# Interface substitutions in an antibody Fv designed against a DUF5605 protein

The target was a DUF5605 domain-containing protein from Actinomycetes.

Target sequence: MPDGRIDPLPSDWDAPWGGSGGVQLVYFGFNRPRFRTIVRDPADEWIVDVVDTWGMTVTRVPGVFSGSFRVELPARQFMAIRLTKVLS

Starting Fv, numbered sequentially along each chain: VH: EVQLVESGGGVVQPGGSLRLSCAASGFTFSDHHMHWVRQAPGKGLEWVSVILGRSGLTYYADSVKGRFSISRDDSKNSLYLQMNSLRTEDTALYYCAKATKYKDSSGSVNIYVMDVWGQGTTVTVSS VL: QSVLTQPPSASGTPGQRVTISCSGSSSNIAKYPVNWYQQLPGTAPKLLIYSNNKRPSGVPDRFSGSKSGTSASLAISGLQSEDEADYYCAADSEPFVTVFGGGTKLTVL

Backbone model:
């Protein structure tokens, strides 16, 4: 599914990073998505990064996100979205 | 009515330490991000630090990283700034400020703004 | 050196319209909303404009804001003597991390 909804199925694992829990990574493999819609509990807030695993770049999506939100992607293979929980 | 009252300022020598406090009232303190912002005499505003409500995550300006530590005690509605290894350039009026949240037009992006400020407490670092 | 650039001063006469510019970059103003603060002499800053162009309750509609690209502007119409103050623009550079302009001293002649 190149474009679509992501329900709260991705594994959550605590990073050994200070001050927060809840980092999720959603990897799209060979798909070339132009966007993904992330759906999470509205009480939680997230910082969102677009990861180009092939180009080895991380681009912060401006803002602090909650509920249902659309993340624009560059329609390339091997992209991921990293979600970092900042409020729950 | 939202009120923020800073205290703990004073005169200290370079290399010294000082702890600032901010007493908050009129809102649910634990739900709100809290900031410190300083203003050197005759100069503009400089953001210093934030501590997030609920999660307690902290962020600092590069000029104070490693020397200042922001903390909060939600049971006392109080914000703190521990300042160590003080330098003359830390001389300023220190304000605490409360952030409020609003949503963008999409309804899914949370945006924060410092909407209420205290009157400040003065820190002077001089030999 | 402030991260956001403002003219150090501005002036006008009562009844006139004055604007105060704020110049930033792709890392702040282009990405994040701009806020404006008014600091009357001897007082704490007060939020004047948020989200580029919105006024908090109690701020007269003669204060307005706008943003284009990496720049923002505060406009004050119907200038009054009590508008004499320092004005600061602000924007985030990262989530939760705020940067300020250097401030503009507005004189009402």
């Amino acid at each position: 599914m190149p474009d679509g909804r992501i329900d709260p199925l991705p594994s959550d694992w605590d990073a050994p990073w200070g001050g927060s829990g809840g980092v999720q990574l959603v990897y799209f493999g060979f798909n070339r998505p132009r966007f993904r819609t992330i759906v999470r509990d509205p009480a939680d807030e997230w910082i969102v990064d677009v990861v180009d695993t092939w180009g080895m770049t991380v681009t912060r999506v401006p803002g602090v996100f909650s509920g249902s939100f659309r993340v624009e992607l560059p329609a390339r293979q091997f992209m991921a979205i990293r979600l970092t929980k900042v409020l729950s | 009515e939202v009120q923020l009252v800073e205290s703990g300022g004073g005169v200290v020598q370079p290399g010294g330490s000082l702890r600032l406090s901010c007493a908050a009232s009129g809102f649910t303190f634990s739900d709100h991000h809290m900031h410190w912002v300083r203003q050197a005499p005759g100069k503009g505003l400089e953001w210093v630090s934030v501590i997030l409500g609920r999660s307690g995550l902290t962020y600092y300006a590069d000029s104070v990283k490693g020397r200042f530590s922001i903390s909060r005690d939600d049971s006392k509605n109080s914000l703190y700034l521990q300042m160590n290894s003080l330098r003359t350039e830390d001389t300023a009026l220190y304000y605490c400020a409360k952030a409020t949240k609003y949503k963008d037009s999409s309804g899914s992006v949370n945006i924060y703004v410092m909407d209420v400020w205290g009157q400040g407490t003065t820190v002077t670092v001089s030999s | 050196q402030s991260v956001l650039t403002q003219p150090p001063s501005a002036s006008g006469t009562p009844g006139q319209r004055v604007t105060i510019s704020c110049s930033g970059s792709s890392s702040n103003i282009a990405k994040y909303p701009v806020n404006w603060y008014q600091q009357l002499p001897g007082t704490a800053p007060k939020l004047l404009i948020y989200s580029n162009n919105k006024r908090p309750s109690g701020v007269p509609d003669r204060f307005s804001g706008s943003k284009s690209g990496t720049s923002a502007s505060l406009a004050i119409s119907g200038l009054q003597s009590e508008d004499e103050a320092d004005y600061y623009c602000a924007a985030d550079s990262e989530p939760f991390v705020t940067v300020f302009g250097g401030g503009t001293k507005l004189t009402v002649l």

Nothing was measured experimentally; all structures and binding effects are computational predictions.

## The heavy-chain loops and their light-chain neighbours

The first trial combined heavy Y59V with light P95F, and predicted affinity fell. Light P95 had rested against target I47, while heavy Y59 only grazed target I47 and V86. The variant could not be placed reliably, leaving the cause unclear, and the starting design remained the reference.

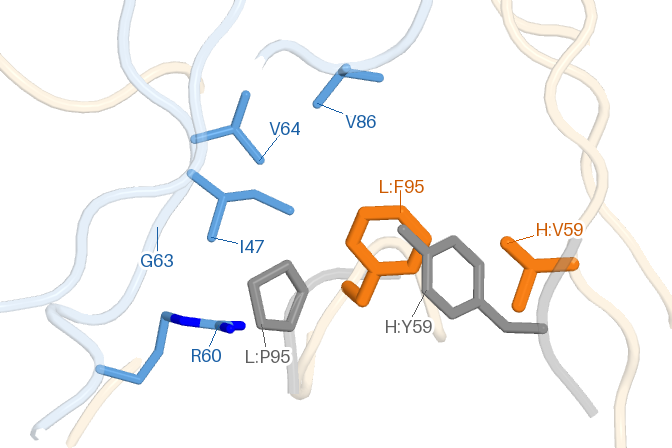
Light P95F and heavy Y59V near target I47, R60, V64 and V86, with old side chains in gray, new ones in orange and target residues in blue. Dashes in these pictures mark polar contacts in a single prediction; the description keeps to bonds found in a majority of the models.

Heavy G53R, in CDR-H2, raised predicted affinity sharply and became the reference. The glycine had scarcely reached target L87, whereas arginine lay against it and formed a salt bridge with target E45. Its long aliphatic stem and charged tip apparently suited this pairing of a hydrophobic and an acidic residue, outweighing the loss of contact between heavy R54 and target L87.

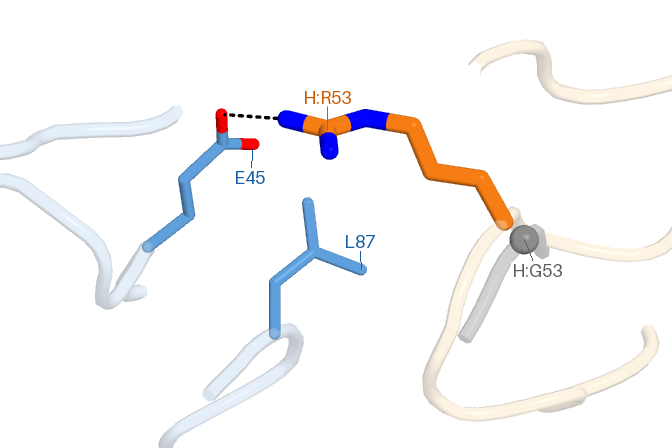
Heavy G53R beside target E45 and L87.

In CDR-H3, heavy K103H/S108L was predicted to be strongly deleterious. Both original residues had hydrogen-bonded to target S66, the serine through its backbone while also contacting target F69. Without a dependable model of the complex, neither substitution could be singled out.

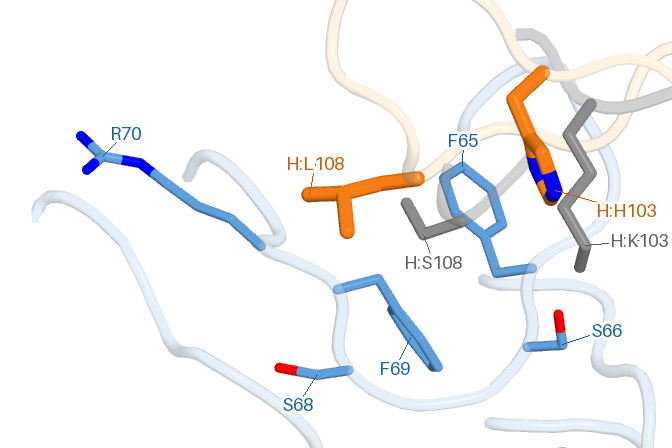
Heavy K103H/S108L near target F65, S66, S68 and F69.

Heavy V109I/I111W was expected to help and was carried forward. In the reference, heavy V109 contacted only target F65, and heavy I111 had no steady partner. The new isoleucine reached target G63 as well, and the tryptophan covered target P62 and G63. Larger nonpolar groups probably fitted well where a glycine left the target loop's backbone accessible, although the two contributions were not separated.

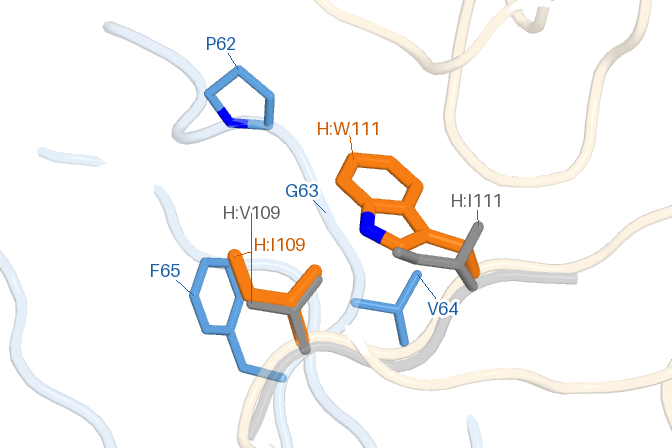
Heavy V109I/I111W along target P62, G63, V64 and F65.

Predicted affinity dropped steeply with heavy K101E and light K31V. Heavy K101 had formed a salt bridge with target E45, and light K31 had leaned on target P62. Repulsion between the two glutamates was a plausible cause, but no trustworthy pose emerged to support it.

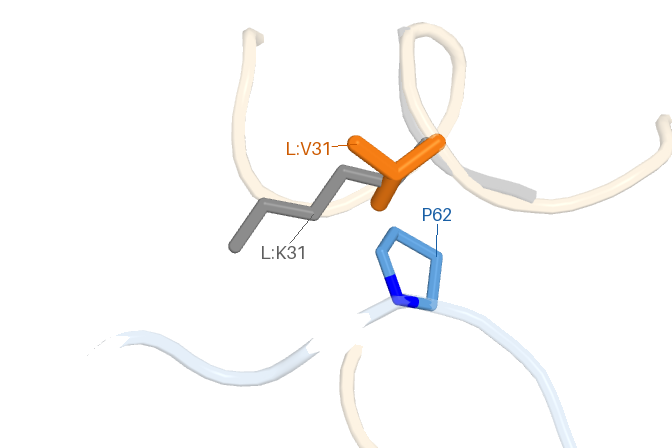
Light K31V near target P62, overlaid on the earlier design's pose.

Heavy L52I/S55A was expected to hurt binding. Heavy position 52 stayed at the fringe of the interface with either side chain. Heavy S55, however, had hydrogen-bonded to the backbone of target V86 and touched target L87, and alanine did neither, suggesting that the hydroxyl was useful at this strand.

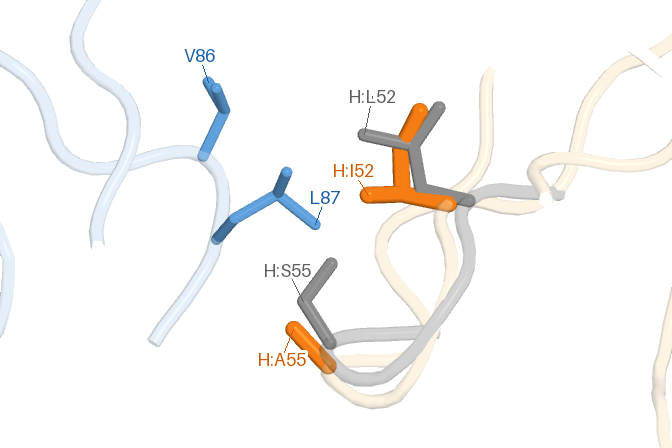
Heavy L52I/S55A beside target V86 and L87.

## CDR-H3 and its surroundings

Heavy K101M/S108A brought a large fall in predicted affinity. Alanine preserved the backbone hydrogen bond to target S66 and the contact with target F69, but uncharged methionine gave up the salt bridge to target E45. Heavy N110 gained a hydrogen bond to that glutamate while losing its packing on target V64 and its side-chain hydrogen bonds to target V64 and S66. The missing positive charge seemed the likelier cause, consistent with the trial containing heavy K101E.

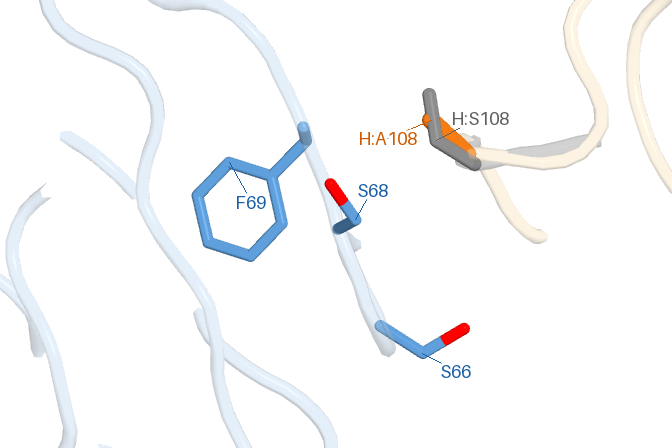
Heavy S108A with target S66, S68 and F69.

Heavy L57V/S108N was predicted to be deleterious. The shorter valine no longer reached target V86. Asparagine kept the backbone bond to target S66 but shifted from target F69 to S68, adding a hydrogen bond there. This apparently did not offset the accompanying loss of polar links from heavy R53, S55 and K103 to target E45, V86 and S66, respectively.

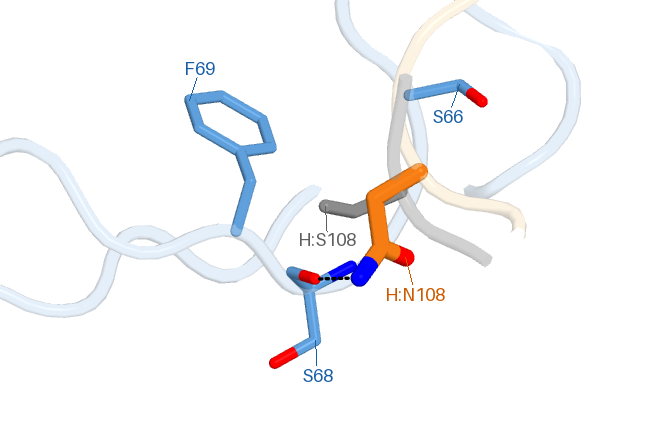
Heavy S108N with target S66, S68 and F69.

The single substitution heavy I109D lowered predicted affinity greatly. Aspartate still touched target F65 but no longer G63, and the links from heavy K103 to target S66 and from light E94 to target R60 disappeared. A carboxylate is costly to remove from water, and this nonpolar patch probably offered little in return.

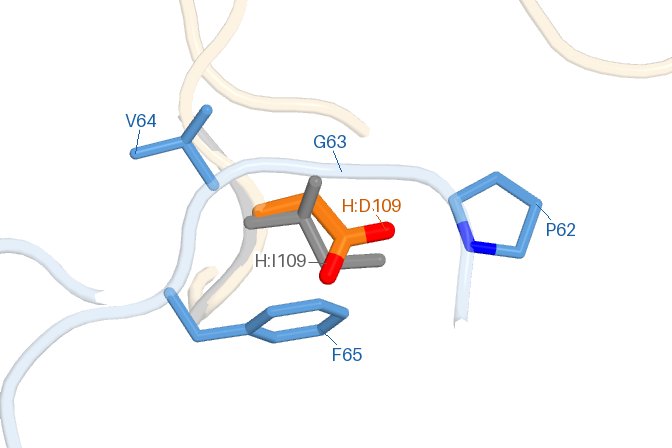
Heavy I109D along target P62, G63, V64 and F65.

Heavy Y112R was expected to hurt severely. The tyrosine had donated a hydrogen bond to target E45, and the arginine variant yielded no credible binding arrangement. Although arginine can pair with glutamate, heavy R53 and K101 already did so, and a further positive charge may have been a poor exchange for a neutral aromatic donor.

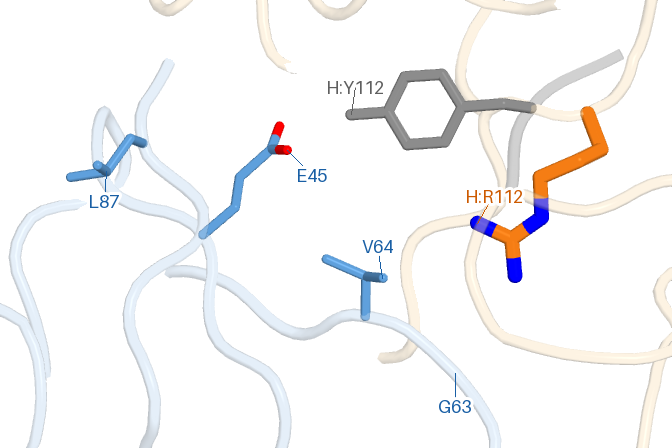
Heavy Y112R near target E45, V64 and L87.

With heavy L57E/W111N, predicted affinity fell markedly. Glutamate only skimmed target V86, and asparagine left target P62 and G63 without the tryptophan's cover. Heavy S55 also lost its hydrogen bond to target V86, and heavy N110 its packing against target V64. New hydrogen bonds from heavy S108 and N110, to target S68 and E45, seemingly could not replace the nonpolar contact.

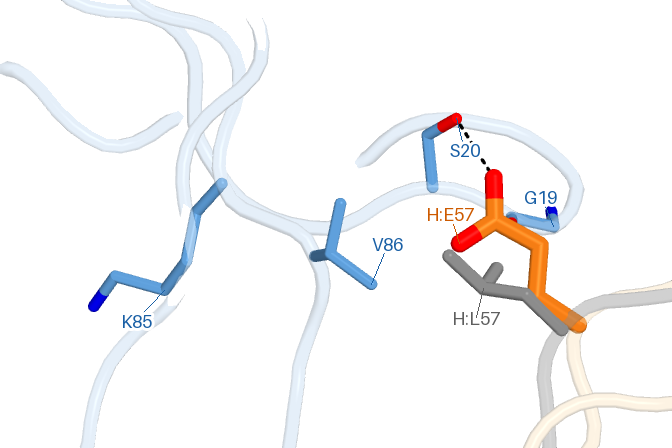
Heavy L57E near target G19, S20, K85 and V86.

Heavy Y59G/Y112L was predicted to be highly deleterious. Heavy Y59 had only brushed target V86, whereas heavy Y112 had supplied a hydrogen bond to target E45 that a leucine side chain cannot make. The variant's pose was uncertain, and the glycine may also have loosened CDR-H2.

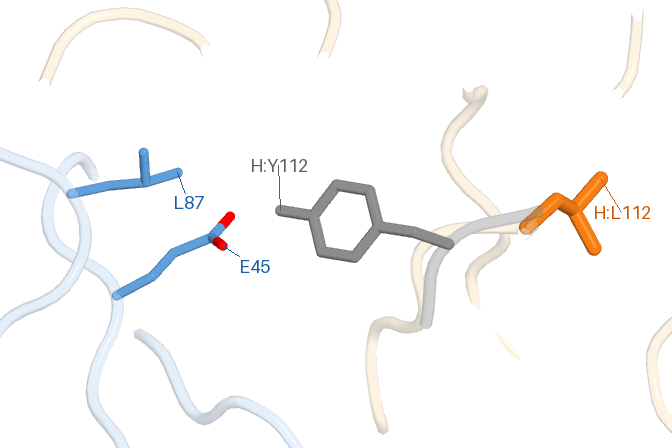
Heavy Y112L near target E45 and L87, overlaid on the earlier design's pose.

## The target loop from R60 to S66 and its flanking strands

Light K31A/P95E was predicted to be beneficial and became the reference. Alanine retained the contact with target P62. Where proline had touched only target I47, glutamate also lay against target R60, G63 and V64, hydrogen-bonded to the glycine's backbone and took over the salt bridge to the arginine from light E94. These contacts pointed to the glutamate, although it was never introduced alone.

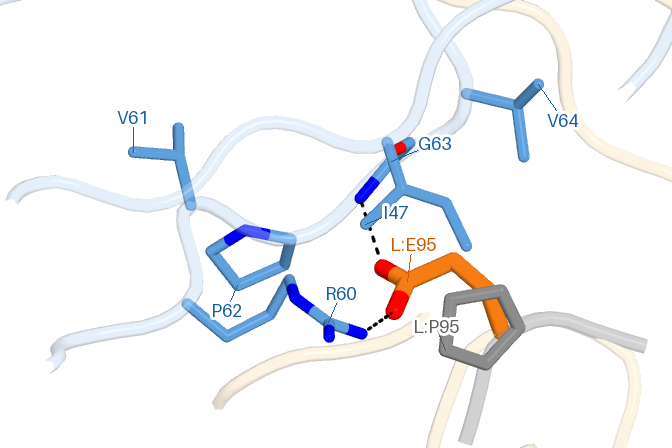
Light P95E among target I47, R60, G63 and V64.

Heavy L57Q/Y59Q was predicted to be roughly neutral and was not retained. Heavy Q57 exchanged packing on target V86 for a hydrogen bond to the backbone of target L87, while heavy Q59 made no lasting contact. Heavy R54 lost its contact with target L87, and heavy S55 its bond to target V86. The new hydrogen bond may have offset these losses.

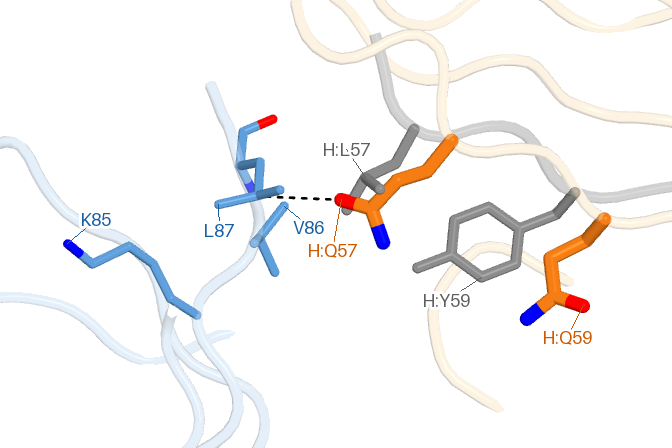
Heavy L57Q/Y59Q beside target K85, V86 and L87.

Pairing heavy N110S with light F96R sent predicted affinity far lower. Heavy N110 had nestled against target E45 and V64 and hydrogen-bonded to target V64 and S66, while light F96 had spanned target V64 and V86. No reliable complex was obtained, but either shortening the asparagine or placing a charge between two valines could have been costly.

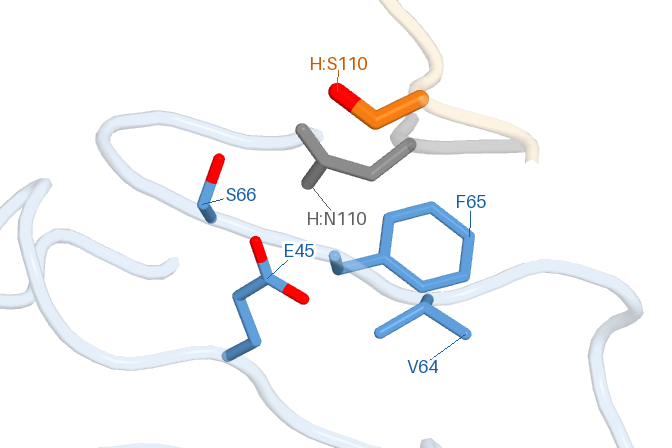
Heavy N110S near target E45, V64 and S66, overlaid on the earlier design's pose.

Heavy N110W alone also reduced predicted affinity. Tryptophan kept most of the asparagine's contacts, including the main-chain pairing with target V64, but lacked the additional side-chain hydrogen bond to that residue's backbone. Heavy K103 lost its bond to target S66 and light E95 its contact with target V64, perhaps because the bulky ring disturbed the local fit.

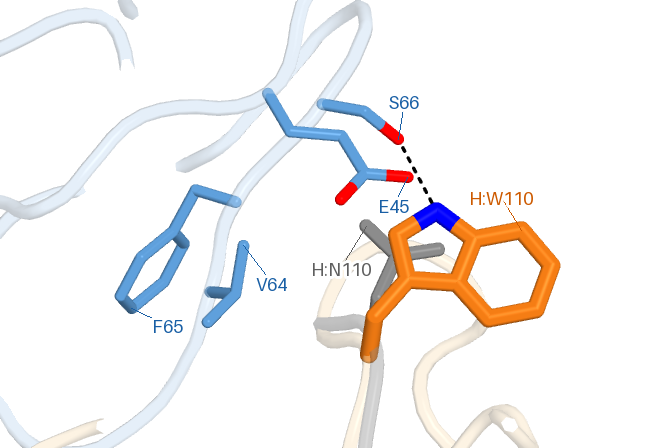
Heavy N110W with target E45, V64, F65 and S66.

Heavy I109Y with light Y32K was expected to hurt substantially. The isoleucine had covered target G63 and F65, and light Y32 had rested on target P62. The variant could not be positioned with confidence, so contacts did not explain the result.

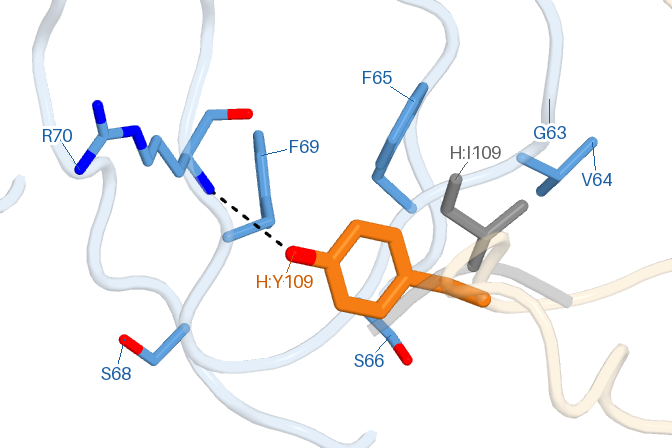
Heavy I109Y near target G63, F65 and F69.

Predicted affinity fell when heavy K103R was combined with light E95T. Arginine preserved the hydrogen bond to target S66, but threonine kept only the contact with target I47. Light E94 resumed the salt bridge to target R60, and heavy N110 no longer packed against target E45. The result suggested that a glutamate at light position 95 offered more than charge pairing alone.

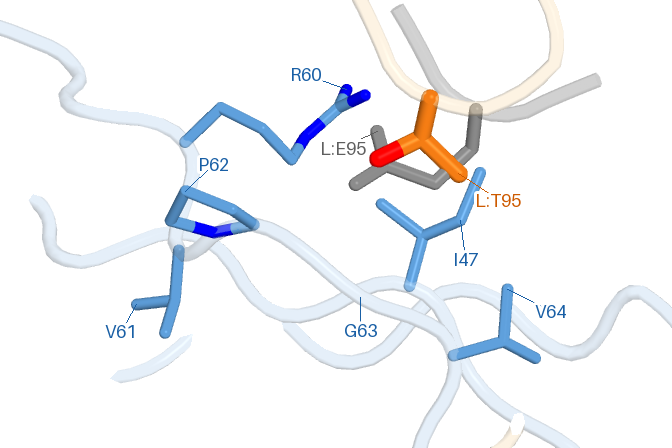
Light E95T among target I47, R60, G63 and V64.

## The whole interface

The best design carried heavy G53R/V109I/I111W and light K31A/P95E. Its interface was modelled with confidence, and its predicted affinity was far above that of the starting Fv.

Final sequence: VH: EVQLVESGGGVVQPGGSLRLSCAASGFTFSDHHMHWVRQAPGKGLEWVSVILRRSGLTYYADSVKGRFSISRDDSKNSLYLQMNSLRTEDTALYYCAKATKYKDSSGSINWYVMDVWGQGTTVTVSS VL: QSVLTQPPSASGTPGQRVTISCSGSSSNIAAYPVNWYQQLPGTAPKLLIYSNNKRPSGVPDRFSGSKSGTSASLAISGLQSEDEADYYCAADSEEFVTVFGGGTKLTVL

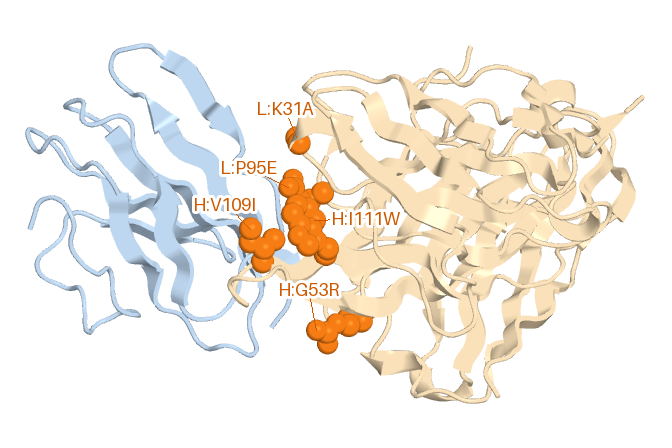
The final complex, with the target in pale blue, the binder in pale orange and side chains that differ from the start as orange spheres.

The predictions favored surrounding target E45 with positive side chains at heavy positions 53 and 101 and a tyrosine at heavy 112. Along target P62 to S66, they favored nonpolar cover from heavy I109 and W111, with hydrogen bonds from heavy N110, K103 and the backbone of heavy S108. Light E95 suited target R60 and G63, and aromatic light F96 bridged target V64 and V86. At target V86 and L87, the preferred design kept a hydroxyl at heavy 55 and leucine at heavy 57, although glutamine was tolerated at the latter alongside heavy Y59Q.

The clearest things to avoid, each predicted to weaken binding on its own, were aspartate at heavy 109, tryptophan at heavy 110 and arginine at heavy 112. Paired substitutions also argued, less directly, against removing the positive charge at heavy 101, the glutamate at light 95 or the aromatic rings at heavy 111 and light 96.